# Reviewing a nanobody against a Thiofilum LprI family protein

The nanobody covers a helical face of the target, a lysozyme inhibitor LprI family protein from Thiofilum (the sequence may represent one domain). This face mixes exposed leucines with asparagines and glutamines, and carries several acidic side chains.

Target sequence: MRILWGGLLWLTLSSYAGAANLNCTEIEKFSDDDSAIDLCLKQANDTLNRNYEQLQKRYKTSREKSTALLNMQIAWLALREAQCDLAGYNAQTKNSLMRTAQRCVVKMTLKRAHELREMP

Starting nanobody: DVQLVESGGGSVQAGGSLRLSCAASGRTLFLVARAWFRQAPGKEREFVVAIRTLNGRTSYADSVKGRFTISVDNAKDTVYLQMNSLKPEDTAVYYCAAGVISTSRASTYDYWGLGTQVTVSS

Predicted starting complex, target first:
Amino acid sequence: MRILWGGLLWLTLSSYAGAANLNCTEIEKFSDDDSAIDLCLKQANDTLNRNYEQLQKRYKTSREKSTALLNMQIAWLALREAQCDLAGYNAQTKNSLMRTAQRCVVKMTLKRAHELREMP
Amino acid sequence: DVQLVESGGGSVQAGGSLRLSCAASGRTLFLVARAWFRQAPGKEREFVVAIRTLNGRTSYADSVKGRFTISVDNAKDTVYLQMNSLKPEDTAVYYCAAGVISTSRASTYDYWGLGTQVTVSS
Repeated sequence: MRILWGGLLWLTLSSYAGAANLNCTEIEKFSDDDSAIDLCLKQANDTLNRNYEQLQKRYKTSREKSTALLNMQIAWLALREAQCDLAGYNAQTKNSLMRTAQRCVVKMTLKRAHELREMP
Repeated sequence: DVQLVESGGGSVQAGGSLRLSCAASGRTLFLVARAWFRQAPGKEREFVVAIRTLNGRTSYADSVKGRFTISVDNAKDTVYLQMNSLKPEDTAVYYCAAGVISTSRASTYDYWGLGTQVTVSS
């Protein structure tokens, strides 16, 4: 009874701990893992949205800055779509096309979130 | 918060048409992918269609291609699904979804509506 309980509890905790340690800046290490890609898409988007909202608050007293911020981000979203489509078309296999495009989105979104955080 | 609200579901005979709507509200700027999924009783939720809100590019499941048409009205932040030539096999709860990239995987969509019932009788 003691051995089986200790083993089962340890295995359960190890499984949950592994999932909590995902580093999305290293998405290329998880190239065949759709669950990791989807988690990183969410994490990258949440970080980008949070940093964008900070800029919205900073610029809210200037219509010109608020309009420029919005236009800049819309243009960047269109760039991300086109650039990551090209990355997917350059993938070695048809099955890796979508995952390559999705990893491209993760990487571009994380880089953009850092850029927004550094804006005056 | 983001909210998605479906409407337009109902009952129709085979061969008929329905138009579903999905109105989005809240912080939707980065939610540039919208999709419809459906779930019949006892079955897994399945992909129907997705649209990219920025350029209108679409992707359809093979089972609905040519019969269903998705569109977006960005001014109203609303997505539509025109469903023509409906079959009994199309009977399901239809869910609107929003996310950051257009895929056929439900797990890539962060926000979901509560669903609207579509019933197609023979």

Numbering is sequential along each chain and follows no antibody scheme. Target residues are marked as such, and all others are the nanobody's. Every structure and binding change here comes from a computational prediction, and none is measured. Each step applies its swaps to the parent, the best design so far.

## Step 1: Arg52His and Ile101Tyr

Arg52 in CDR2 lies against target Glu81 and forms a salt bridge with target Asp85. Ile101 in CDR3 rests on target Leu41, Gln102 and Val105. Following both swaps, predicted binding is reduced, and the parent stays.

His52 hydrogen-bonds to target Glu81 but loses the salt bridge, while Tyr101 trades target Leu41 for Met98. Losing either the charge pair or the aliphatic fit could explain the decline.

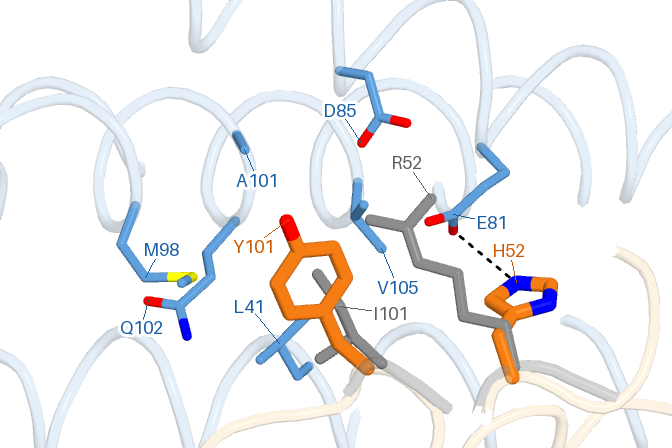
Arg52His and Ile101Tyr near target Glu81, Asp85, Leu41 and Gln102, with old side chains gray, new ones orange and target residues blue. Only one of the repeated predictions is pictured each time, with dashes for its possible hydrogen bonds; the description keeps to bonds found in a majority of the models.

## Step 2: Phe30Asn

Phe30 in CDR1 sits among target Leu48, Asn49, Tyr52, Gln73 and Leu77. The swap is evaluated for its effect on binding, and the computed call is favorable. Asn30 enters the parent.

The new amide hydrogen-bonds to target Asn49 and Gln73. Despite the nearby leucines, this spot seems to suit a small polar group that can pair with the target's amides better than a bulky ring.

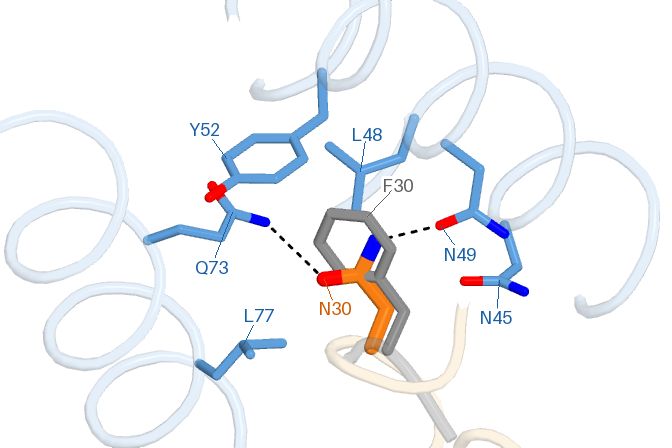
Phe30Asn among target Leu48, Asn49, Gln73 and Leu77.

## Step 3: Val100Ile and Ser107Ile

In CDR3, Val100 touches target Leu41 and Asn45, and Ser107 hydrogen-bonds to target Asp38. The prediction flags a large possible affinity loss, so the pair is dropped.

The variant cannot be placed reliably, leaving no contacts to interpret. Isoleucine lacks the hydroxyl that serves the aspartate, and added bulk at 100 might also crowd the loop.

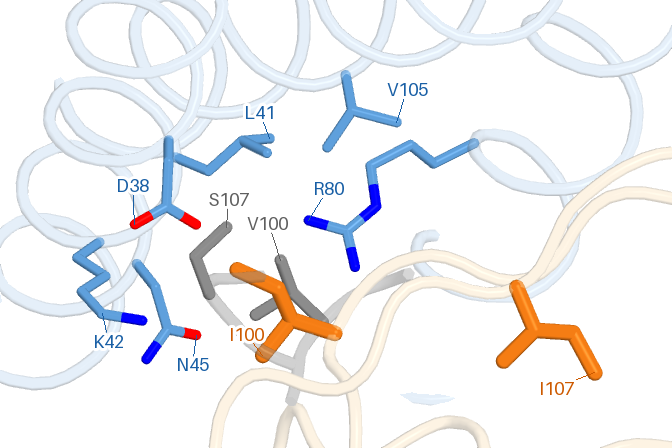
Val100Ile and Ser107Ile near target Asp38, Leu41 and Asn45.

## Step 4: Val32Ala and Thr103Val

Val32 in CDR1 leans on target Leu77, while Thr103 in CDR3 grazes target Met98 and Gln102. With these swaps, modelled binding is weaker, and the parent is retained.

Ala32 loses the leucine contact and only brushes target Arg80 and Glu81, and Val103 remains peripheral. Shortening a hydrophobic contact is a plausible cost, though its share cannot be separated from that of the second swap.

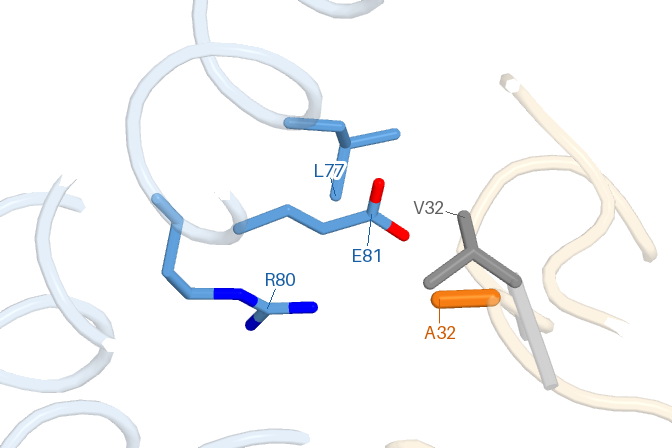
Val32Ala beside target Leu77, Arg80 and Glu81.

## Step 5: Ser102Gly and Ser107Phe

Ser102 in CDR3 has only a faint contact with target Met98, and Ser107 hydrogen-bonds to target Asp38. The predicted effect on binding is strongly unfavorable, and neither swap is kept.

No dependable arrangement of the complex emerges. As in step 3, a hydrophobe replaces the hydroxyl at 107, which suggests a shared cause, but glycine could also loosen the loop.

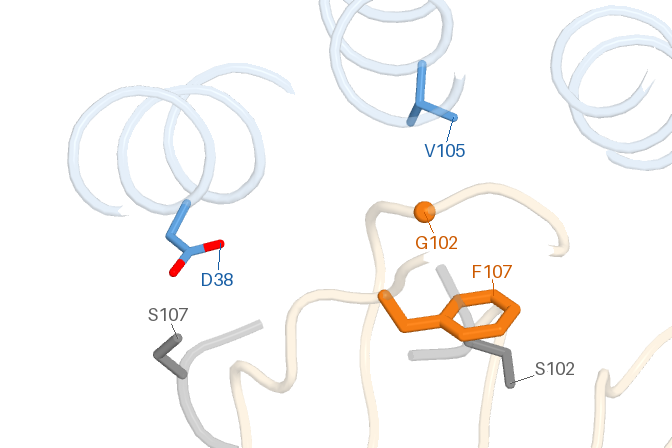
Ser107Phe and Ser102Gly laid onto the earlier design's pose, with target Asp38 and Val105.

## Step 6: Asn55Tyr and Arg105Gly

Asn55 in CDR2 skims target Glu81. Arg105 in CDR3 lies along target Asp34, forms a salt bridge with target Asp38 and hydrogen-bonds to target Gln102. The flag is a steep predicted loss of affinity, and the parent stands.

The binding geometry becomes uncertain. Removing a positive side chain from an acidic patch is the likelier cause, although the tyrosine is not tested separately.

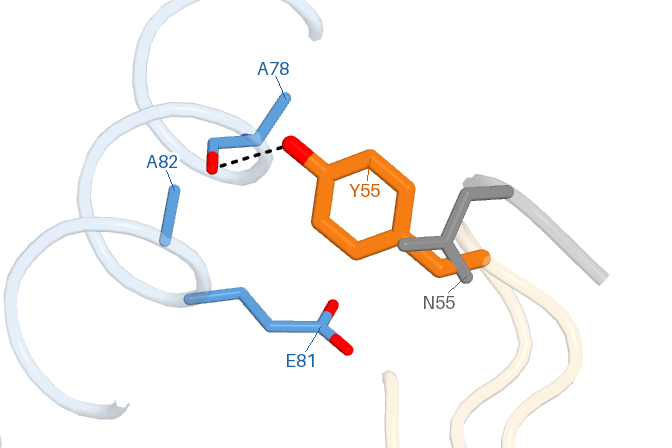
Asn55Tyr near target Ala78, Glu81 and Ala82.

## Step 7: Thr58Ala and Asp110Gln

Thr58 in CDR2 has no consistent contact with the target, and Asp110 in CDR3 rests against target Lys42. Following the two swaps, predicted binding is enhanced, and both join the parent.

Ala58 stays off the interface, Gln110 keeps the lysine contact, and Asn30 now touches target Leu48. These contacts do little to explain the gain. Shedding a negative charge near a largely acidic face may help, but neither swap is isolated.

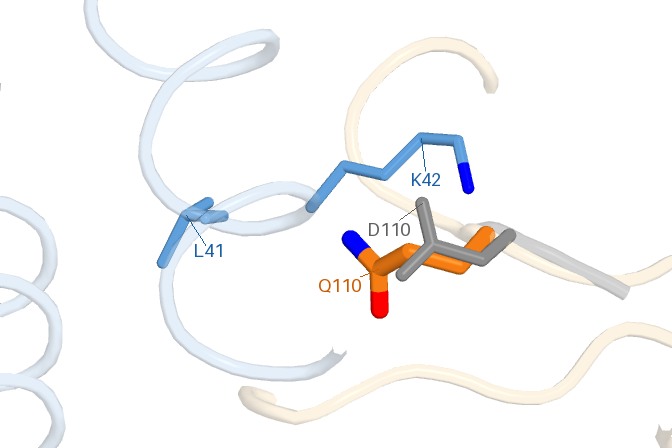
Asp110Gln beside target Leu41 and Lys42.

## Step 8: Arg27Asp and Gln110Trp

Arg27 in CDR1 touches target Asn49 and forms a salt bridge with target Glu53, while Gln110 meets target Lys42. The computed call on binding is neutral, so the parent is unchanged.

Asp27 puts a like charge near target Glu53. Trp110 spreads over target Leu41, Lys42 and Asn45, while Leu29, Asn30 and Val100 each lose contact with a target leucine. Gains and losses may cancel, or both positions may simply be tolerant.

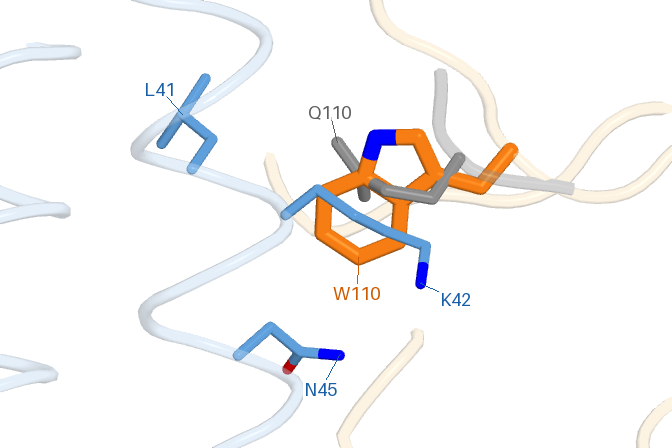
Gln110Trp against target Leu41, Lys42 and Asn45.

## Step 9: Val32Thr

Val32 contacts target Leu77. The swap is flagged as making little difference to predicted affinity and is not adopted.

Thr32 holds the same contact. Threonine has nearly the branched shape of valine, so size may matter more here than a wholly nonpolar surface.

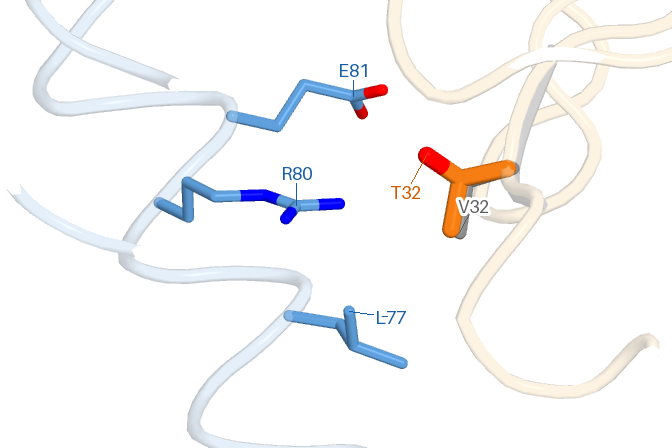
Val32Thr beside target Leu77, Arg80 and Glu81.

## Step 10: Leu29Tyr and Ser107Lys

Leu29 in CDR1 nestles among target Tyr52, Leu70, Gln73 and Leu77, and Ser107 hydrogen-bonds to target Asp38. After these swaps, binding is predicted to fall, and the parent stays.

Tyr29 lies on target Tyr52 and Glu53, having left both leucines. Lys107 hardly reaches target Asp38, despite its opposite charge. The ring may be too large for its recess, and the lysine too long to replace the serine's bond.

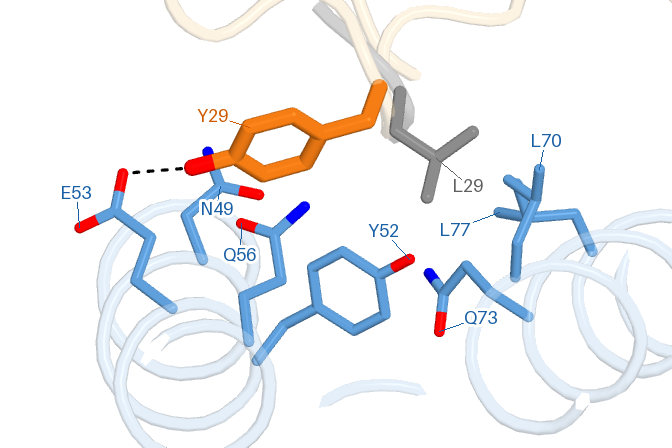
Leu29Tyr among target Tyr52, Glu53, Leu70, Gln73 and Leu77.

## Step 11: Leu54Asn and Thr103Leu

Leu54 in CDR2 covers target Leu77, and in this parent Thr103 sits against target Met98. The modelled effect on binding is highly unfavorable, and the pair is discarded.

The prediction settles on no trustworthy placement. An amide would cover the target's leucine poorly, and a larger residue at 103 could disturb CDR3, but either explanation is conjecture.

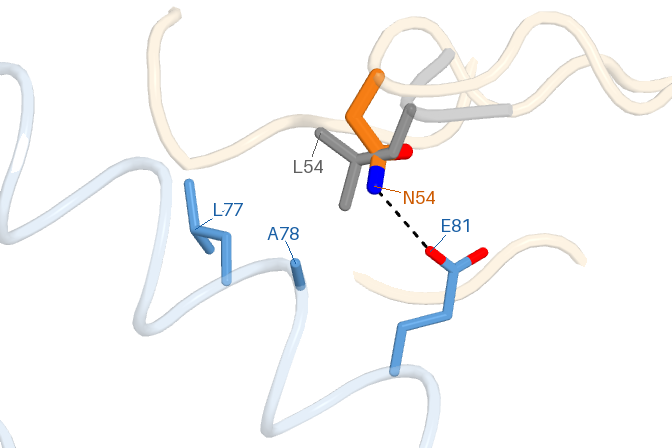
Leu54Asn near target Leu77, Ala78 and Glu81.

## Step 12: Val32Ile and Ile101Gln

Val32 touches target Leu77, and Ile101 now rests on target Leu41, Ala101 and Gln102. The prediction flags a possible affinity loss, so neither swap carries forward.

Ile32 keeps the contact with target Leu77, though Leu29 loses its own. Gln101 retains only target Gln102, suggesting that a polar side chain leaves the adjoining hydrophobic surface poorly covered.

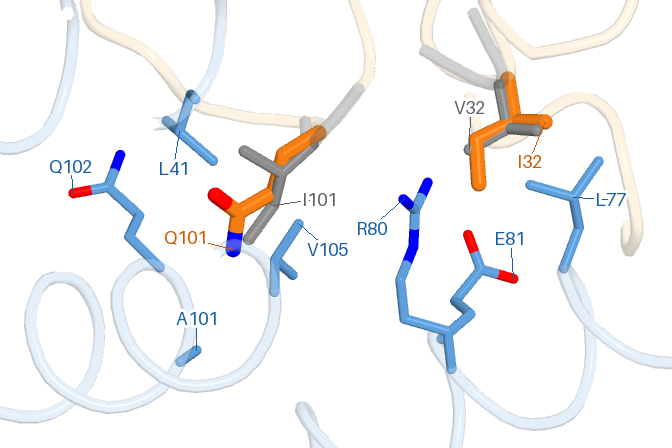
Ile101Gln and Val32Ile near target Leu41, Leu77, Ala101 and Gln102.

## Step 13: Ile101Asn

Ile101, with its contacts to target Leu41, Ala101 and Gln102, is changed alone. Following the swap, computed binding is reduced, and the parent is retained.

Asn101 makes only glancing contact with target Leu41, Met98 and Gln102. This result belongs to position 101 alone. Tyrosine and glutamine also lose the close fit on target Leu41, so the site appears to prefer a branched aliphatic side chain.

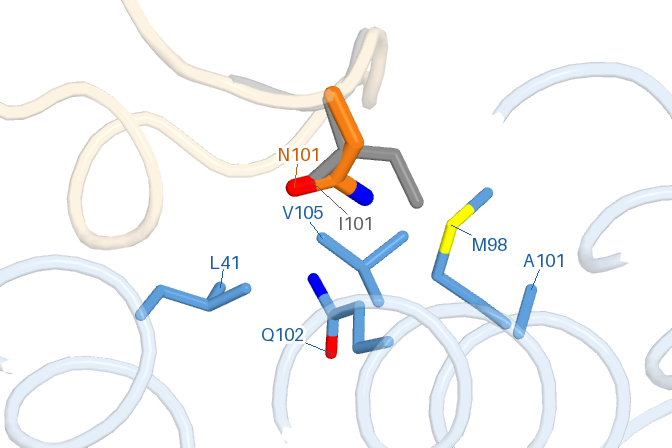
Ile101Asn near target Leu41, Met98 and Gln102.

## Step 14: Arg52Lys

Arg52 lies against target Glu81 and pairs with target Asp85. The swap's predicted effect on binding is unfavorable, and arginine stays.

Lys52 makes the same contacts, salt bridge included, so they do not explain the loss. Arginine's broad guanidinium group may engage neighboring carboxylates better than lysine's amine, which would also fit the histidine result.

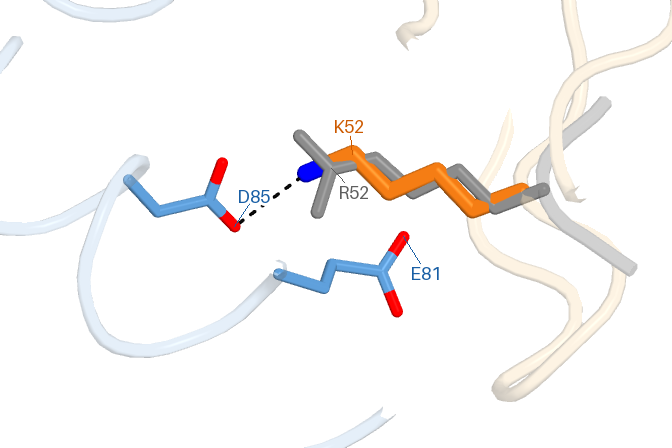
Arg52Lys beside target Glu81 and Asp85.

## Step 15: Arg27Tyr and Leu31Met

Arg27 touches target Asn49 and pairs with target Glu53, while Leu31 in CDR1 grazes target Asn45. The flag is little or no change in predicted affinity, and the parent stands.

Tyr27 only brushes the target, Met31 remains marginal, and Tyr111 gains a hydrogen bond to target Asn45. The salt bridge at 27 again disappears without a net penalty, so it is probably not essential.

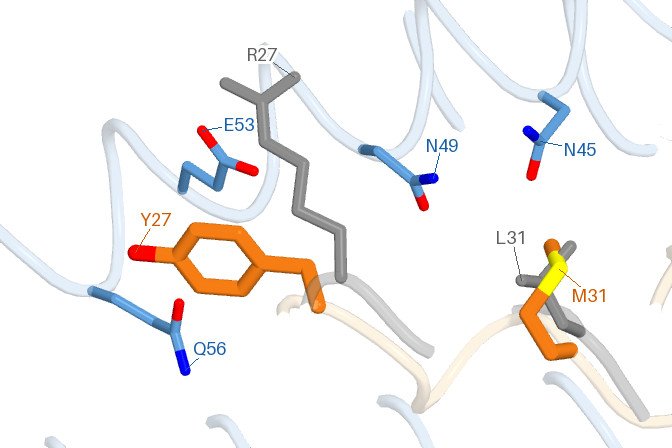
Arg27Tyr and Leu31Met near target Asn45, Asn49, Glu53 and Gln56.

## Step 16: Asn30Ser and Arg57Lys

In this parent, Asn30 rests on target Leu48 and Leu77, and Arg57 in CDR2 has no lasting target contact. Following both swaps, predicted binding is enhanced, and they become part of the parent.

Ser30 hydrogen-bonds to target Asn45 and Asn49, while Lys57 stays clear of the target. A compact hydroxyl pairing with the amides is the more visible explanation, though the lysine may contribute indirectly.

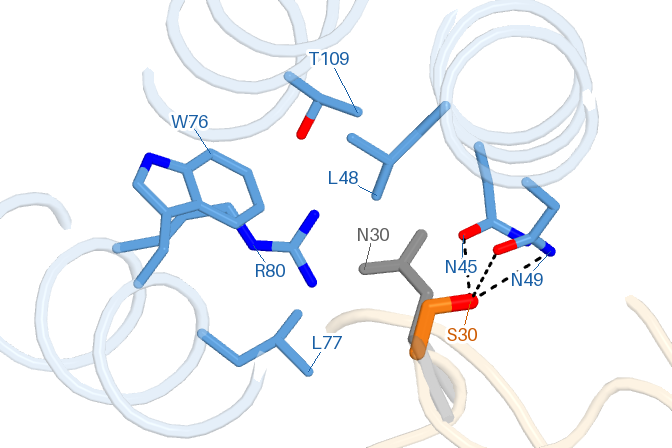
Asn30Ser among target Asn45, Leu48, Asn49 and Leu77.

## Step 17: Ser30Leu and Tyr111Val

Ser30 hydrogen-bonds to target Asn45 and Asn49, and Tyr111 in CDR3 lightly touches target Lys42 and Asp46. The computed call on binding is strongly unfavorable, and the parent is kept.

Leu30 contacts target Leu48, Asn49 and Leu77 but gives up the hydrogen bonds, and Val111 has no stable target contact. The result fits a polar preference at 30, though losing the tyrosine could also affect the shape of CDR3.

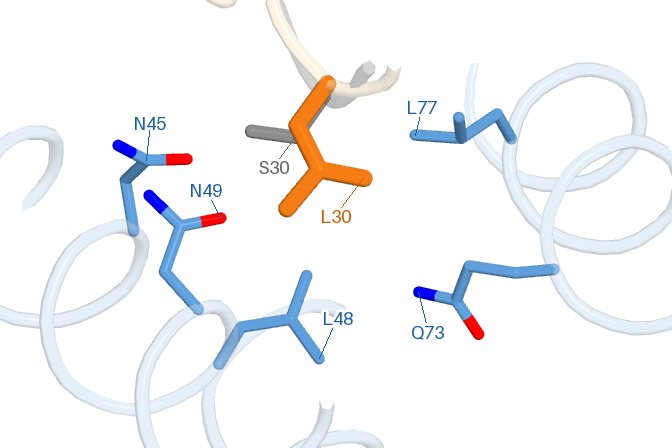
Ser30Leu among target Asn45, Leu48, Asn49 and Leu77.

## What the target wants from a binder

The best design comes from step 16 and differs from the start by Phe30Ser, Arg57Lys, Thr58Ala and Asp110Gln. Its predicted binding is far better than the start's, and its interface is modelled with confidence.

Final nanobody: DVQLVESGGGSVQAGGSLRLSCAASGRTLSLVARAWFRQAPGKEREFVVAIRTLNGKASYADSVKGRFTISVDNAKDTVYLQMNSLKPEDTAVYYCAAGVISTSRASTYQYWGLGTQVTVSS

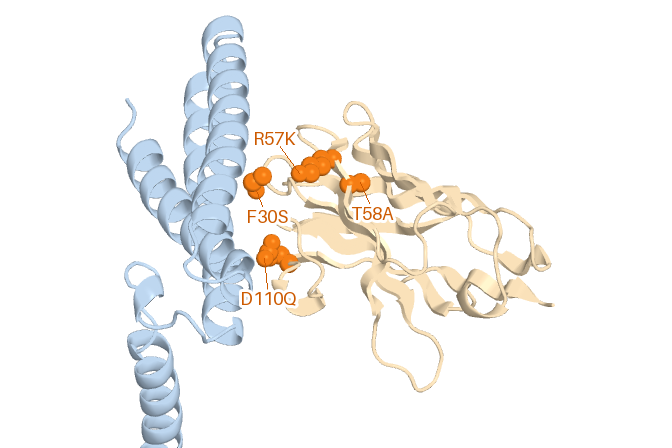
The final complex, with the target pale blue, the nanobody pale orange and side chains that differ from the start as orange spheres.

The predictions favor a small polar residue at 30, facing target Asn45 and Asn49. They favor isoleucine at 101 against target Leu41, and arginine at 52 against target Glu81 and Asp85, where even lysine falls short. Single swaps support the preference at each of these positions.

Paired swaps give less certain support for keeping Arg105 and Ser107 at target Asp38, Leu29 at target Tyr52 and Leu70, Leu54 on target Leu77, and Val100 on target Leu41. Position 32 accepts valine or threonine, while 27 and 110 appear more permissive.

The predictions argue against large hydrophobes at 30, polar or aromatic replacements at 101, bulky residues at 107 and removing the arginines at 52 and 105. Overall they favor aliphatic side chains on the target's leucines, short hydrogen-bonding groups at its amides and arginines at its main acidic patches.